# Fitting a minibinder to an acidic patch on a RidA protein

How do you grip a protein surface that is already comfortable in water? This site on a RidA family protein from Actinomycetota is built largely from loops, with acidic side chains beside a small nonpolar patch. A binder that covers those charges has to compensate for the water it displaces.

The target sequence: MRMTSAGITTLNPDSFGPAIAPYSQATVANGFCFVAGQVALDERNDVIAPGDARAQTVAAVERIETILGELNASLEDVVSATVFLTDLEDFAAFNEGWSEKFGDHRPARAAVRADLLLEGLVVEVQAIAALPS

The starting minibinder, 72 residues long: GELTDAELYALPRKLKRELEKRGDVDKASVIRTRKNELGKNAWKYEDGKYVEVKGARAKMKEAVKAFKELLQ

This is the structural model for those sequences.
């Protein structure tokens, strides 16, 4: 965890693979955690379960959970999410994986079709959490 | 040469989209239905990670061969 000169905290869990582009996994400012778009990557940055939207949703949300855990927060603290799906027919499988992790917690959410940047990825999740005081 | 898992399992979506671009929506729907079923059964969670189900790669290879025939 690192603080910038502007007082913004950046977060990059040691359990994630090396950085693949110039961004932080999350930033914290004004009591909110802004989680970068998470995709189904393992600790080597290899794509997990290529083509499986249910499994990739679980994997992506587990990465969000790991990030929030470094702040002593949980998925219950997520207030907003933006979801990118490569194929609209995967919406049901995505929601199955989503429900496996979020249970009865229902943050604000958008889900849209978009191509993703690595072969075999079908889901990406970007989240905002409201951190406990 | 040999495709990685990421390349192999991404082919149905690419072939489906090519058929959609051509206006062959009925053929694209065949791919959509079959890829959802195959994808659903291809990966299992073991010891903290997803691993390929035995035989899933071979089934996906056979399906991709059939899908490529739809483009002909």
């Amino acid at each position: 965890m690192r603080m910038t000169s502007a007082g913004i905290t950046t977060l990059n869990p040691d359990s994630f693979g090396p950085a693949i582009a110039p961004y932080s996994q999350a930033t914290v400012a004004n009591g909110f955690c802004f989680v970068a778009g998470q995709v189904a990557l393992d600790e080597r940055n290899d794509v997990i379960a290529p083509g499986d939207a249910r499994a990739q949703t679980v994997a992506a949300v587990e990465r969000i959970e790991t990030i929030l855990g470094e702040l002593n927060a949980s998925l219950e603290d997520v207030v907003s999410a933006t979801v990118f799906l490569t194929d609209l027919e995967d919406f049901a499988a995505f929601n199955e994986g989503w429900s496996e992790k979020f249970g009865d917690h229902r943050p604000a959410r958008a889900a849209v079709r978009a191509d993703l940047l690595l072969e075999g990825l079908v889901v990406e999740v970007q989240a905002i959490a409201a951190l406990p005081s | 040469g040999e495709l990685t898992d990421a390349e192999l399992y991404a082919l149905p979506r690419k072939l489906k989209r090519e058929l959609e671009k051509r206006g062959d929506v009925d053929k694209a729907s065949v791919i959509r239905t079959r890829k959802n079923e195959l994808g659903k059964n291809a990966w299992k969670y073991e010891d903290g990670k997803y691993v390929e189900v035995k035989g899933a790669r071979a089934k996906m290879k056979e399906a991709v061969k059939a899908f490529k025939e739809l483009l002909q």

All the structures and binding effects described here are predicted by computation, and none has been measured. Each candidate mutates the binder and is compared with the working design, the best one so far.

## Candidate 1

Q: Binder E18, in the first helix, makes no lasting contact with the target. What does E to A at position 18 do?

A: The candidate scores below the working design. Alanine makes no lasting contact either, so the contacts don't explain the drop.

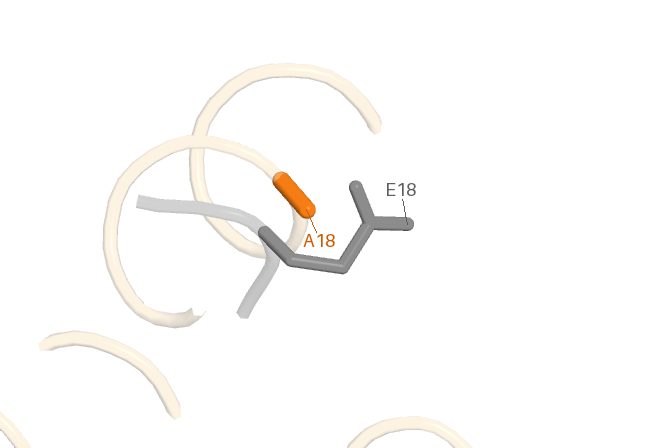
E to A at position 18, with the old side chain gray and the new one orange; target residues, blue in other close-ups, are too distant to appear. These views use one predicted model apiece and draw its polar contacts as dashes; the text goes by what most predictions agree on, which may be fewer bonds.

## Candidate 2

Q: In the same helix, R13 rests against target T86 and D87, forming a salt bridge with the latter. How does R to F at position 13 fare?

A: It is far less likely to bind, by the model. No reliable bound arrangement emerges, plausibly because an uncharged ring cannot pair with the acid.

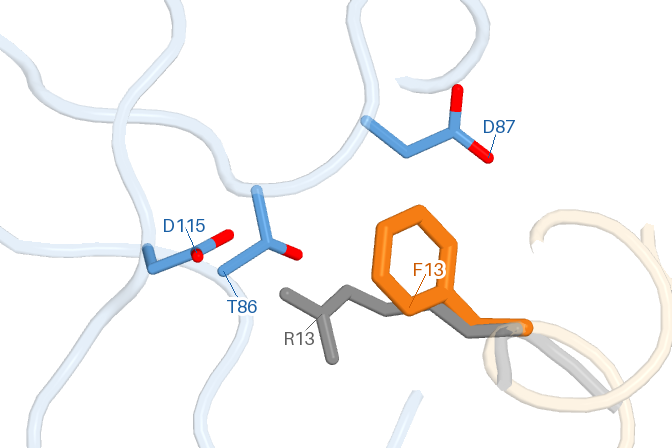
R to F at position 13, with target T86, D87 and D115.

## Candidate 3

Q: Binder R13 pairs with target D87, while Y50, on the binder's second strand, covers target I48, A49 and A55. What about R to A at position 13 with Y to F at position 50?

A: The predicted effect is strongly negative, and the binder's placement is uncertain. Losing the charge is a likely cause, though losing the tyrosine hydroxyl may contribute.

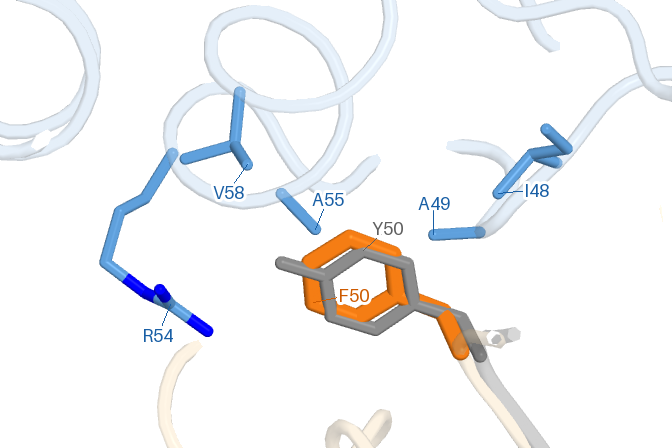
Y to F at position 50, with target I48, A49, R54, A55 and V58.

## Candidate 4

Q: Early in the first helix, binder D5 only grazes target P50. What follows from D to F at position 5?

A: The mutation is predicted to impair binding severely. There is no dependable pose to inspect, but a large nonpolar ring may fit this edge poorly.

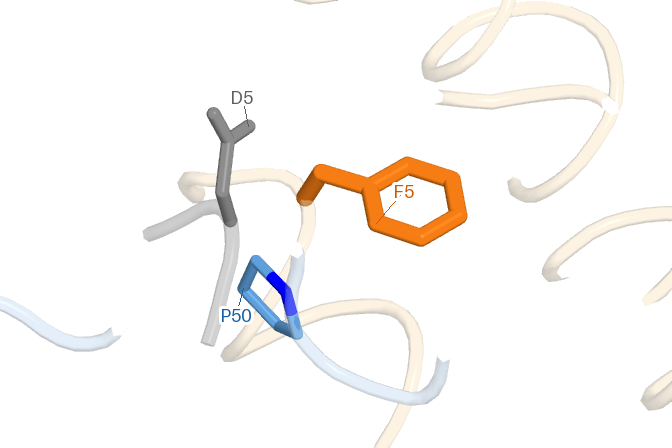
D to F at position 5, laid onto the working design's pose beside target P50.

## Candidate 5

Q: Binder R13 bridges to target D87, and K35, in the binder's second helix, to target E89 and D90. What happens with R to M at position 13 and K to E at position 35?

A: This pair scores far below the working design, with no clear binding geometry. Removing one positive charge and reversing another probably suits the acidic surface badly, though their effects can't be separated.

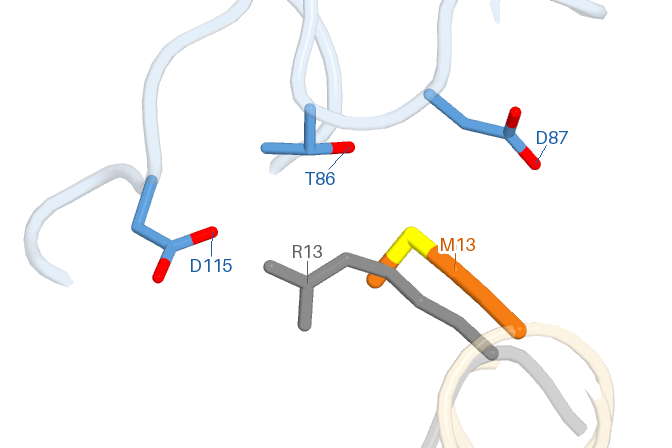
R to M at position 13, with target T86, D87 and D115.

## Candidate 6

Q: Binder E7, in the first helix, brushes target E119, and binder R32, in the second, leans on target E89. How do E to R at position 7 and R to N at position 32 perform?

A: Together they are predicted to destabilize the complex. R7 gains a salt bridge to target E119, and N32 a hydrogen bond to target E89. Changes elsewhere may outweigh these: binder R13 and K35 lose their bridges to target D87 and E89, respectively, and binder E20 sits near the like-charged E89.

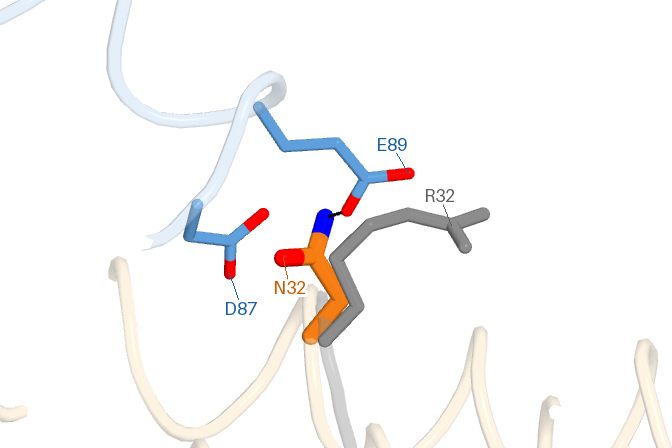
R to N at position 32, with target D87 and E89.

## Candidate 7

Q: The small A6 of the binder's first helix sits against target E119. What is the effect of A to F at position 6?

A: Binding becomes much less likely, by the model, which cannot place the binder with confidence. The ring may be too bulky for this spot.

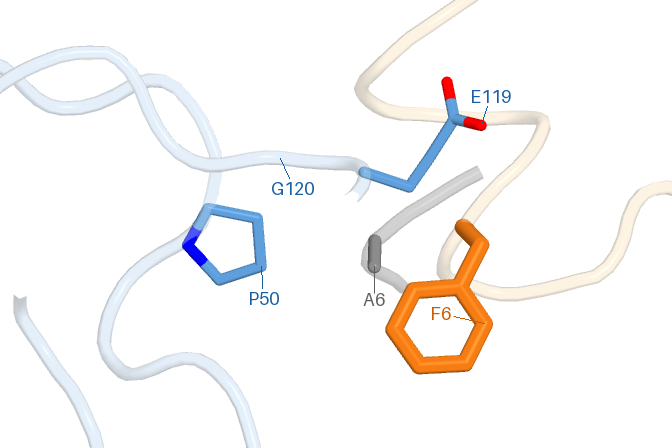
A to F at position 6, laid onto the working design's pose near target P50, E119 and G120.

## Candidate 8

Q: Binder R32 lies against target E89. What does R to Q at position 32 do alone?

A: The predicted effect is negative. Glutamine still touches E89, but binder K35 loses its salt bridge to that acid, which may account for the decline.

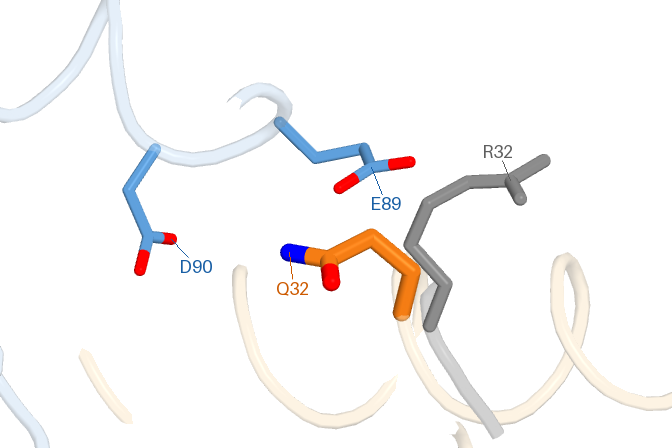
R to Q at position 32, with target E89 and D90.

## Candidate 9

Q: Binder E7 has only a glancing contact with target E119. How does E to V at position 7 turn out?

A: It scores far below the working design and yields no trustworthy pose. So faint a contact doesn't explain this, although valine's low helix propensity might.

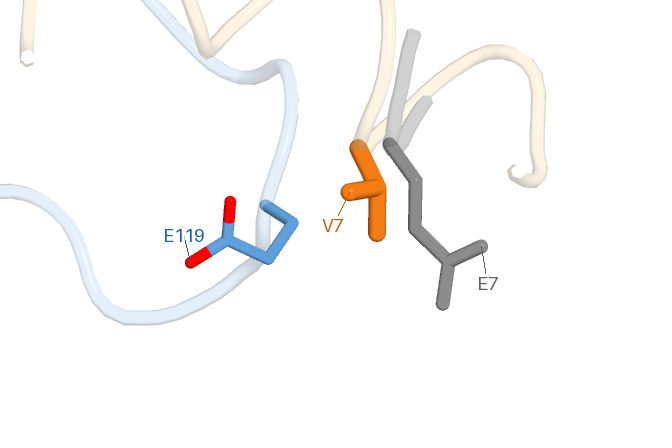
E to V at position 7, with target E119.

## Candidate 10

Q: Binder K16, in the first helix, forms salt bridges with target D87 and E89, as binder K35 does with target E89 and D90. What comes of K to R at position 16 plus K to E at position 35?

A: The combination is predicted to destabilize the complex greatly, leaving its geometry unresolved. Arginine keeps the positive charge, so the reversal at 35 is the likelier culprit, but neither mutation is tested alone.

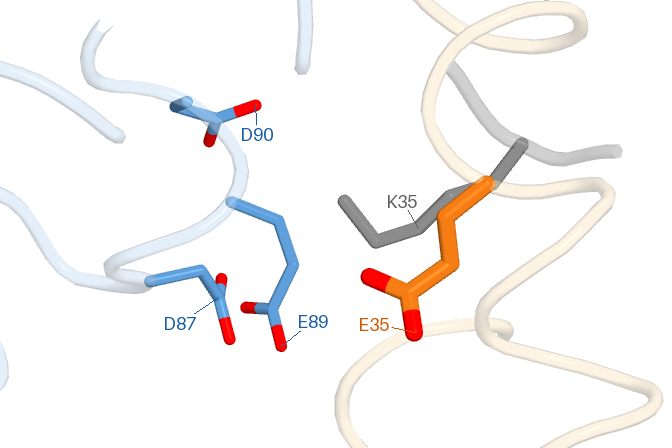
K to E at position 35, with target D87, E89 and D90.

## Candidate 11

Q: Binder K16 pairs with target D87 and E89. What if the mutation is K to M at position 16?

A: By the model, this candidate is far less likely to bind, and no convincing pose appears. Methionine is similar in size but neutral, which suggests that the charge is what counts.

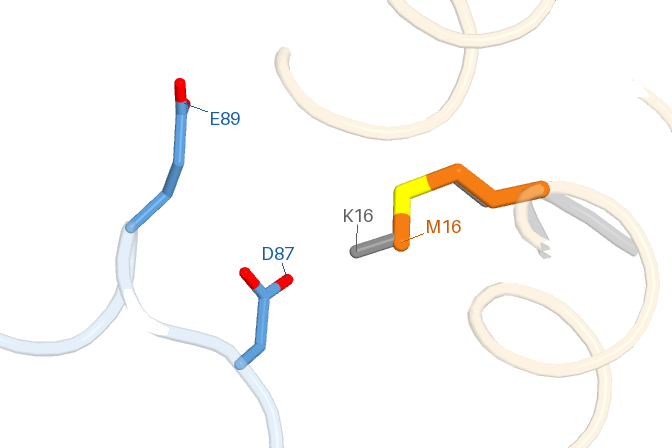
K to M at position 16, with target D87 and E89.

## Candidate 12

Q: Binder D5 just reaches target P50. Where does D to L at position 5 land?

A: It scores below the working design. Leucine hardly touches P50 either. Binder R13 gains a hydrogen bond to the backbone of target G51, and binder E7 replaces binder A10 against target E119. These shifts offer no clear explanation, though leucine seems to find little surface to bury against.

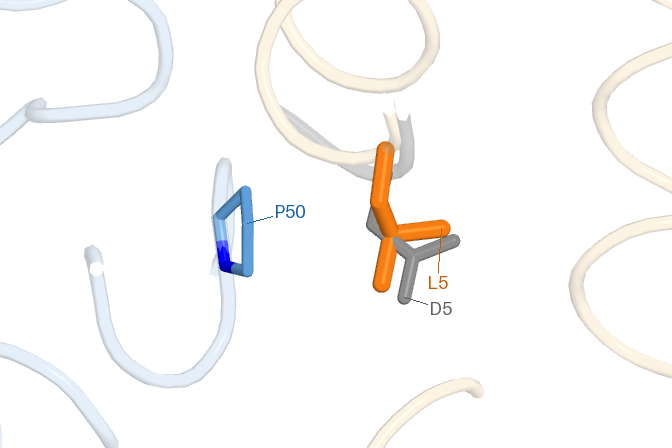
D to L at position 5, with target P50.

## Candidate 13

Q: In the binder's first helix, K14 pairs with target E119. Binder R17 bridges to target D87 and D115, hydrogen bonds to the backbone of target T86, and lies near the target's positive R113. What do K to R at position 14 and R to M at position 17 bring?

A: Their predicted effect is strongly negative, with no credible placement of the binder. Losing the polar contacts of R17 is a plausible cause, though the change at 14 could share the blame.

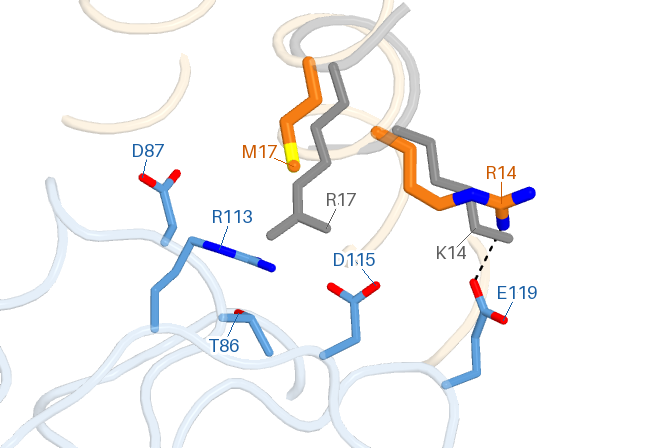
R to M at position 17 and K to R at position 14, with target T86, D87, R113, D115 and E119.

## Candidate 14

Q: Binder K35 bridges to target E89 and D90. What happens with K to A at position 35?

A: The mutation is predicted to impair binding. Alanine keeps no steady hold on the target, and binder E20 ends up near the like-charged E89. Binder R13 gains a hydrogen bond to target G51, apparently too little to offset the lost salt bridges.

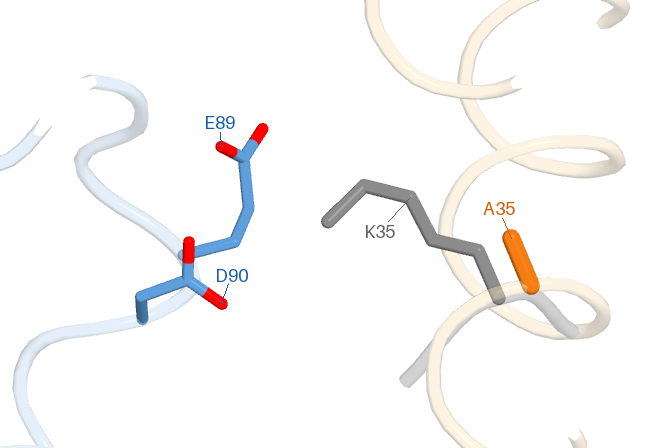
K to A at position 35, with target E89 and D90.

## Candidate 15

Q: Target D87 and E89 are the salt bridge partners of binder K16. How does K to E at position 16 compare?

A: It scores far below the working design, without a reliable pose. Glutamate would probably repel those acids, consistent with a need for positive charge here.

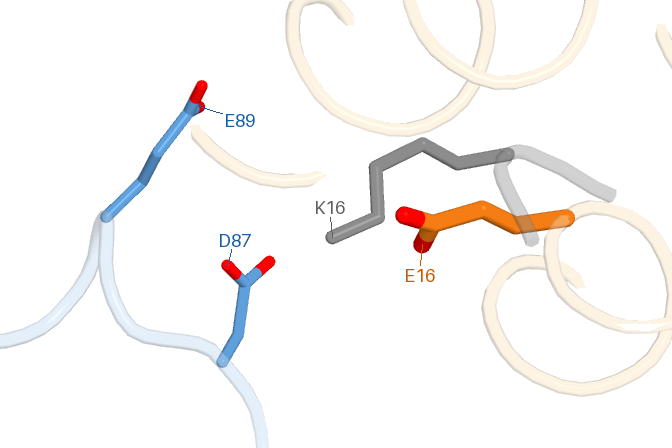
K to E at position 16, with target D87 and E89.

## Candidate 16

Q: G39, in the binder's second helix, scarcely meets target D52. What does G to M at position 39 do?

A: It is predicted to improve binding and joins the working design. Methionine lies across target G51 and D52. Binder R13 also gains a hydrogen bond to the G51 backbone, and binder K16 settles against target E89. The new side chain probably fills space that glycine leaves empty, and it may steady the helix too.

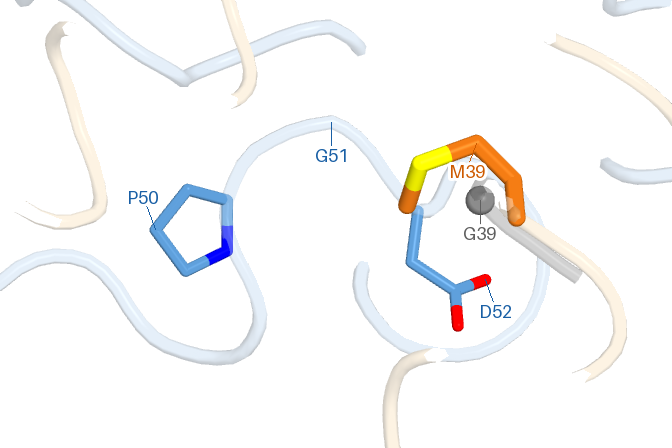
G to M at position 39, with target P50, G51 and D52.

## Candidate 17

Q: With M39 in place, binder D5 still skims target P50, and binder R32 rests on target E89. What about D to N at position 5 with R to T at position 32?

A: The pair scores above the working design, and both mutations carry forward. N5 remains at the fringe of P50, while T32 touches E89 and hydrogen bonds to it. Binder R17 loses its links to target T86 and D115. The new hydrogen bond may help, as may shedding a negative charge near an acidic target. Neither mutation is isolated, and N32 makes a similar bond in candidate 6 without a net gain.

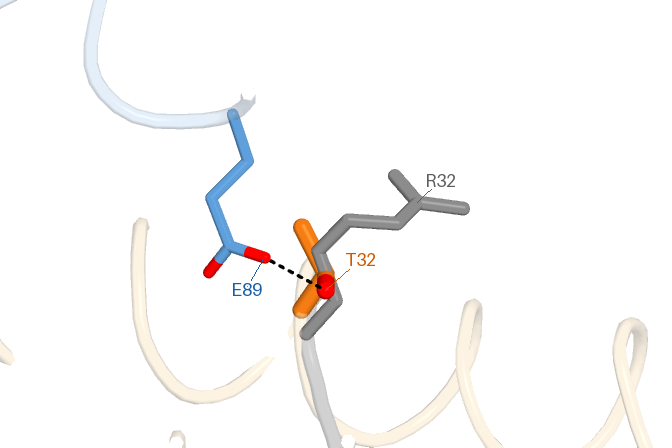
R to T at position 32, with target E89.

## Candidate 18

Q: Binder R13 now bridges to target D87 and D90, touches target V122 and hydrogen bonds to the backbone of target G51. How does R to F at position 13 fare in this setting?

A: It is less likely to bind, by the model. The ring fits against target G51, D87 and V122 but cannot replace arginine's polar bonds. Binder K16 and T32 also lose their bonds to target E89, and binder R17 switches from target D87 to D115. Arginine thus seems to support a wider polar network.

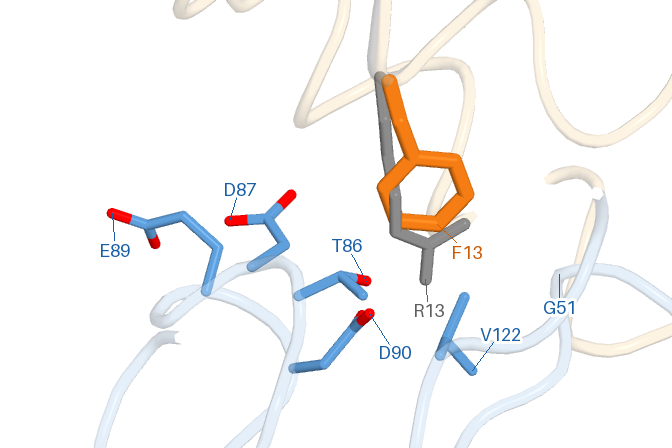
R to F at position 13, with target G51, T86, D87, E89, D90 and V122.

## Candidate 19

Q: Binder A6 touches target E119, and binder R17 pairs with target D87 near target R113. What results from A to R at position 6 and R to Y at position 17?

A: The predicted effect is negative. R6 reaches target V47, P50 and E119, hydrogen bonding to the E119 backbone. Y17 bonds to the backbone of target T86 and D87 and leans on target R113. However, binder K16, T32 and K35 all lose their polar bonds to target E89, which may outweigh the gains, even with K35 now bridging to D87.

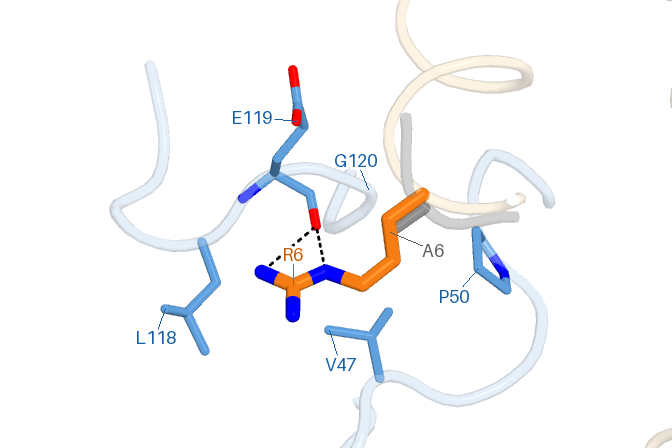
A to R at position 6, with target V47, P50, L118, E119 and G120.

## What this target wants

The best design is candidate 17, which scores far above the start. It carries D to N at position 5, R to T at position 32 and G to M at position 39, and its interface is predicted with confidence.

Its sequence: GELTNAELYALPRKLKRELEKRGDVDKASVITTRKNELMKNAWKYEDGKYVEVKGARAKMKEAVKAFKELLQ

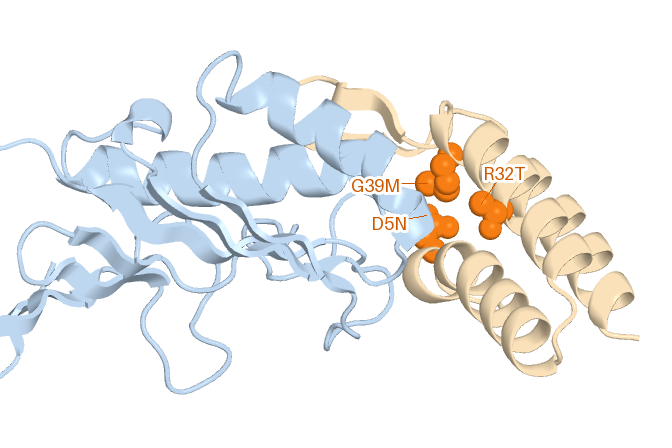
The final complex, with the target pale blue, the binder pale orange and the side chains that differ from the start as orange spheres.

The predictions favor positive side chains facing target D87, E89 and D90. The clearest cases are binder R13, K16 and K35, where single mutations that remove the positive charge all score lower. Binder K14 and R17 add salt bridges to target E119 and D87, respectively, though neither is tested alone.

Beside this charged region, the modelled interface uses aromatic binder residues: Y9 on target P50, W43 on target A49 and P50, and Y50 on target I48, A49 and A55. The predictions favor methionine over glycine at binder position 39, covering target G51 and D52, and they favor the neutral, polar N5 and T32 as a pair.

They disfavor large nonpolar groups at binder position 5, phenylalanine at 6, valine at 7 and alanine at 18, so even positions with little target contact deserve care. They also argue against adding contacts at the expense of the existing salt bridges around target E89.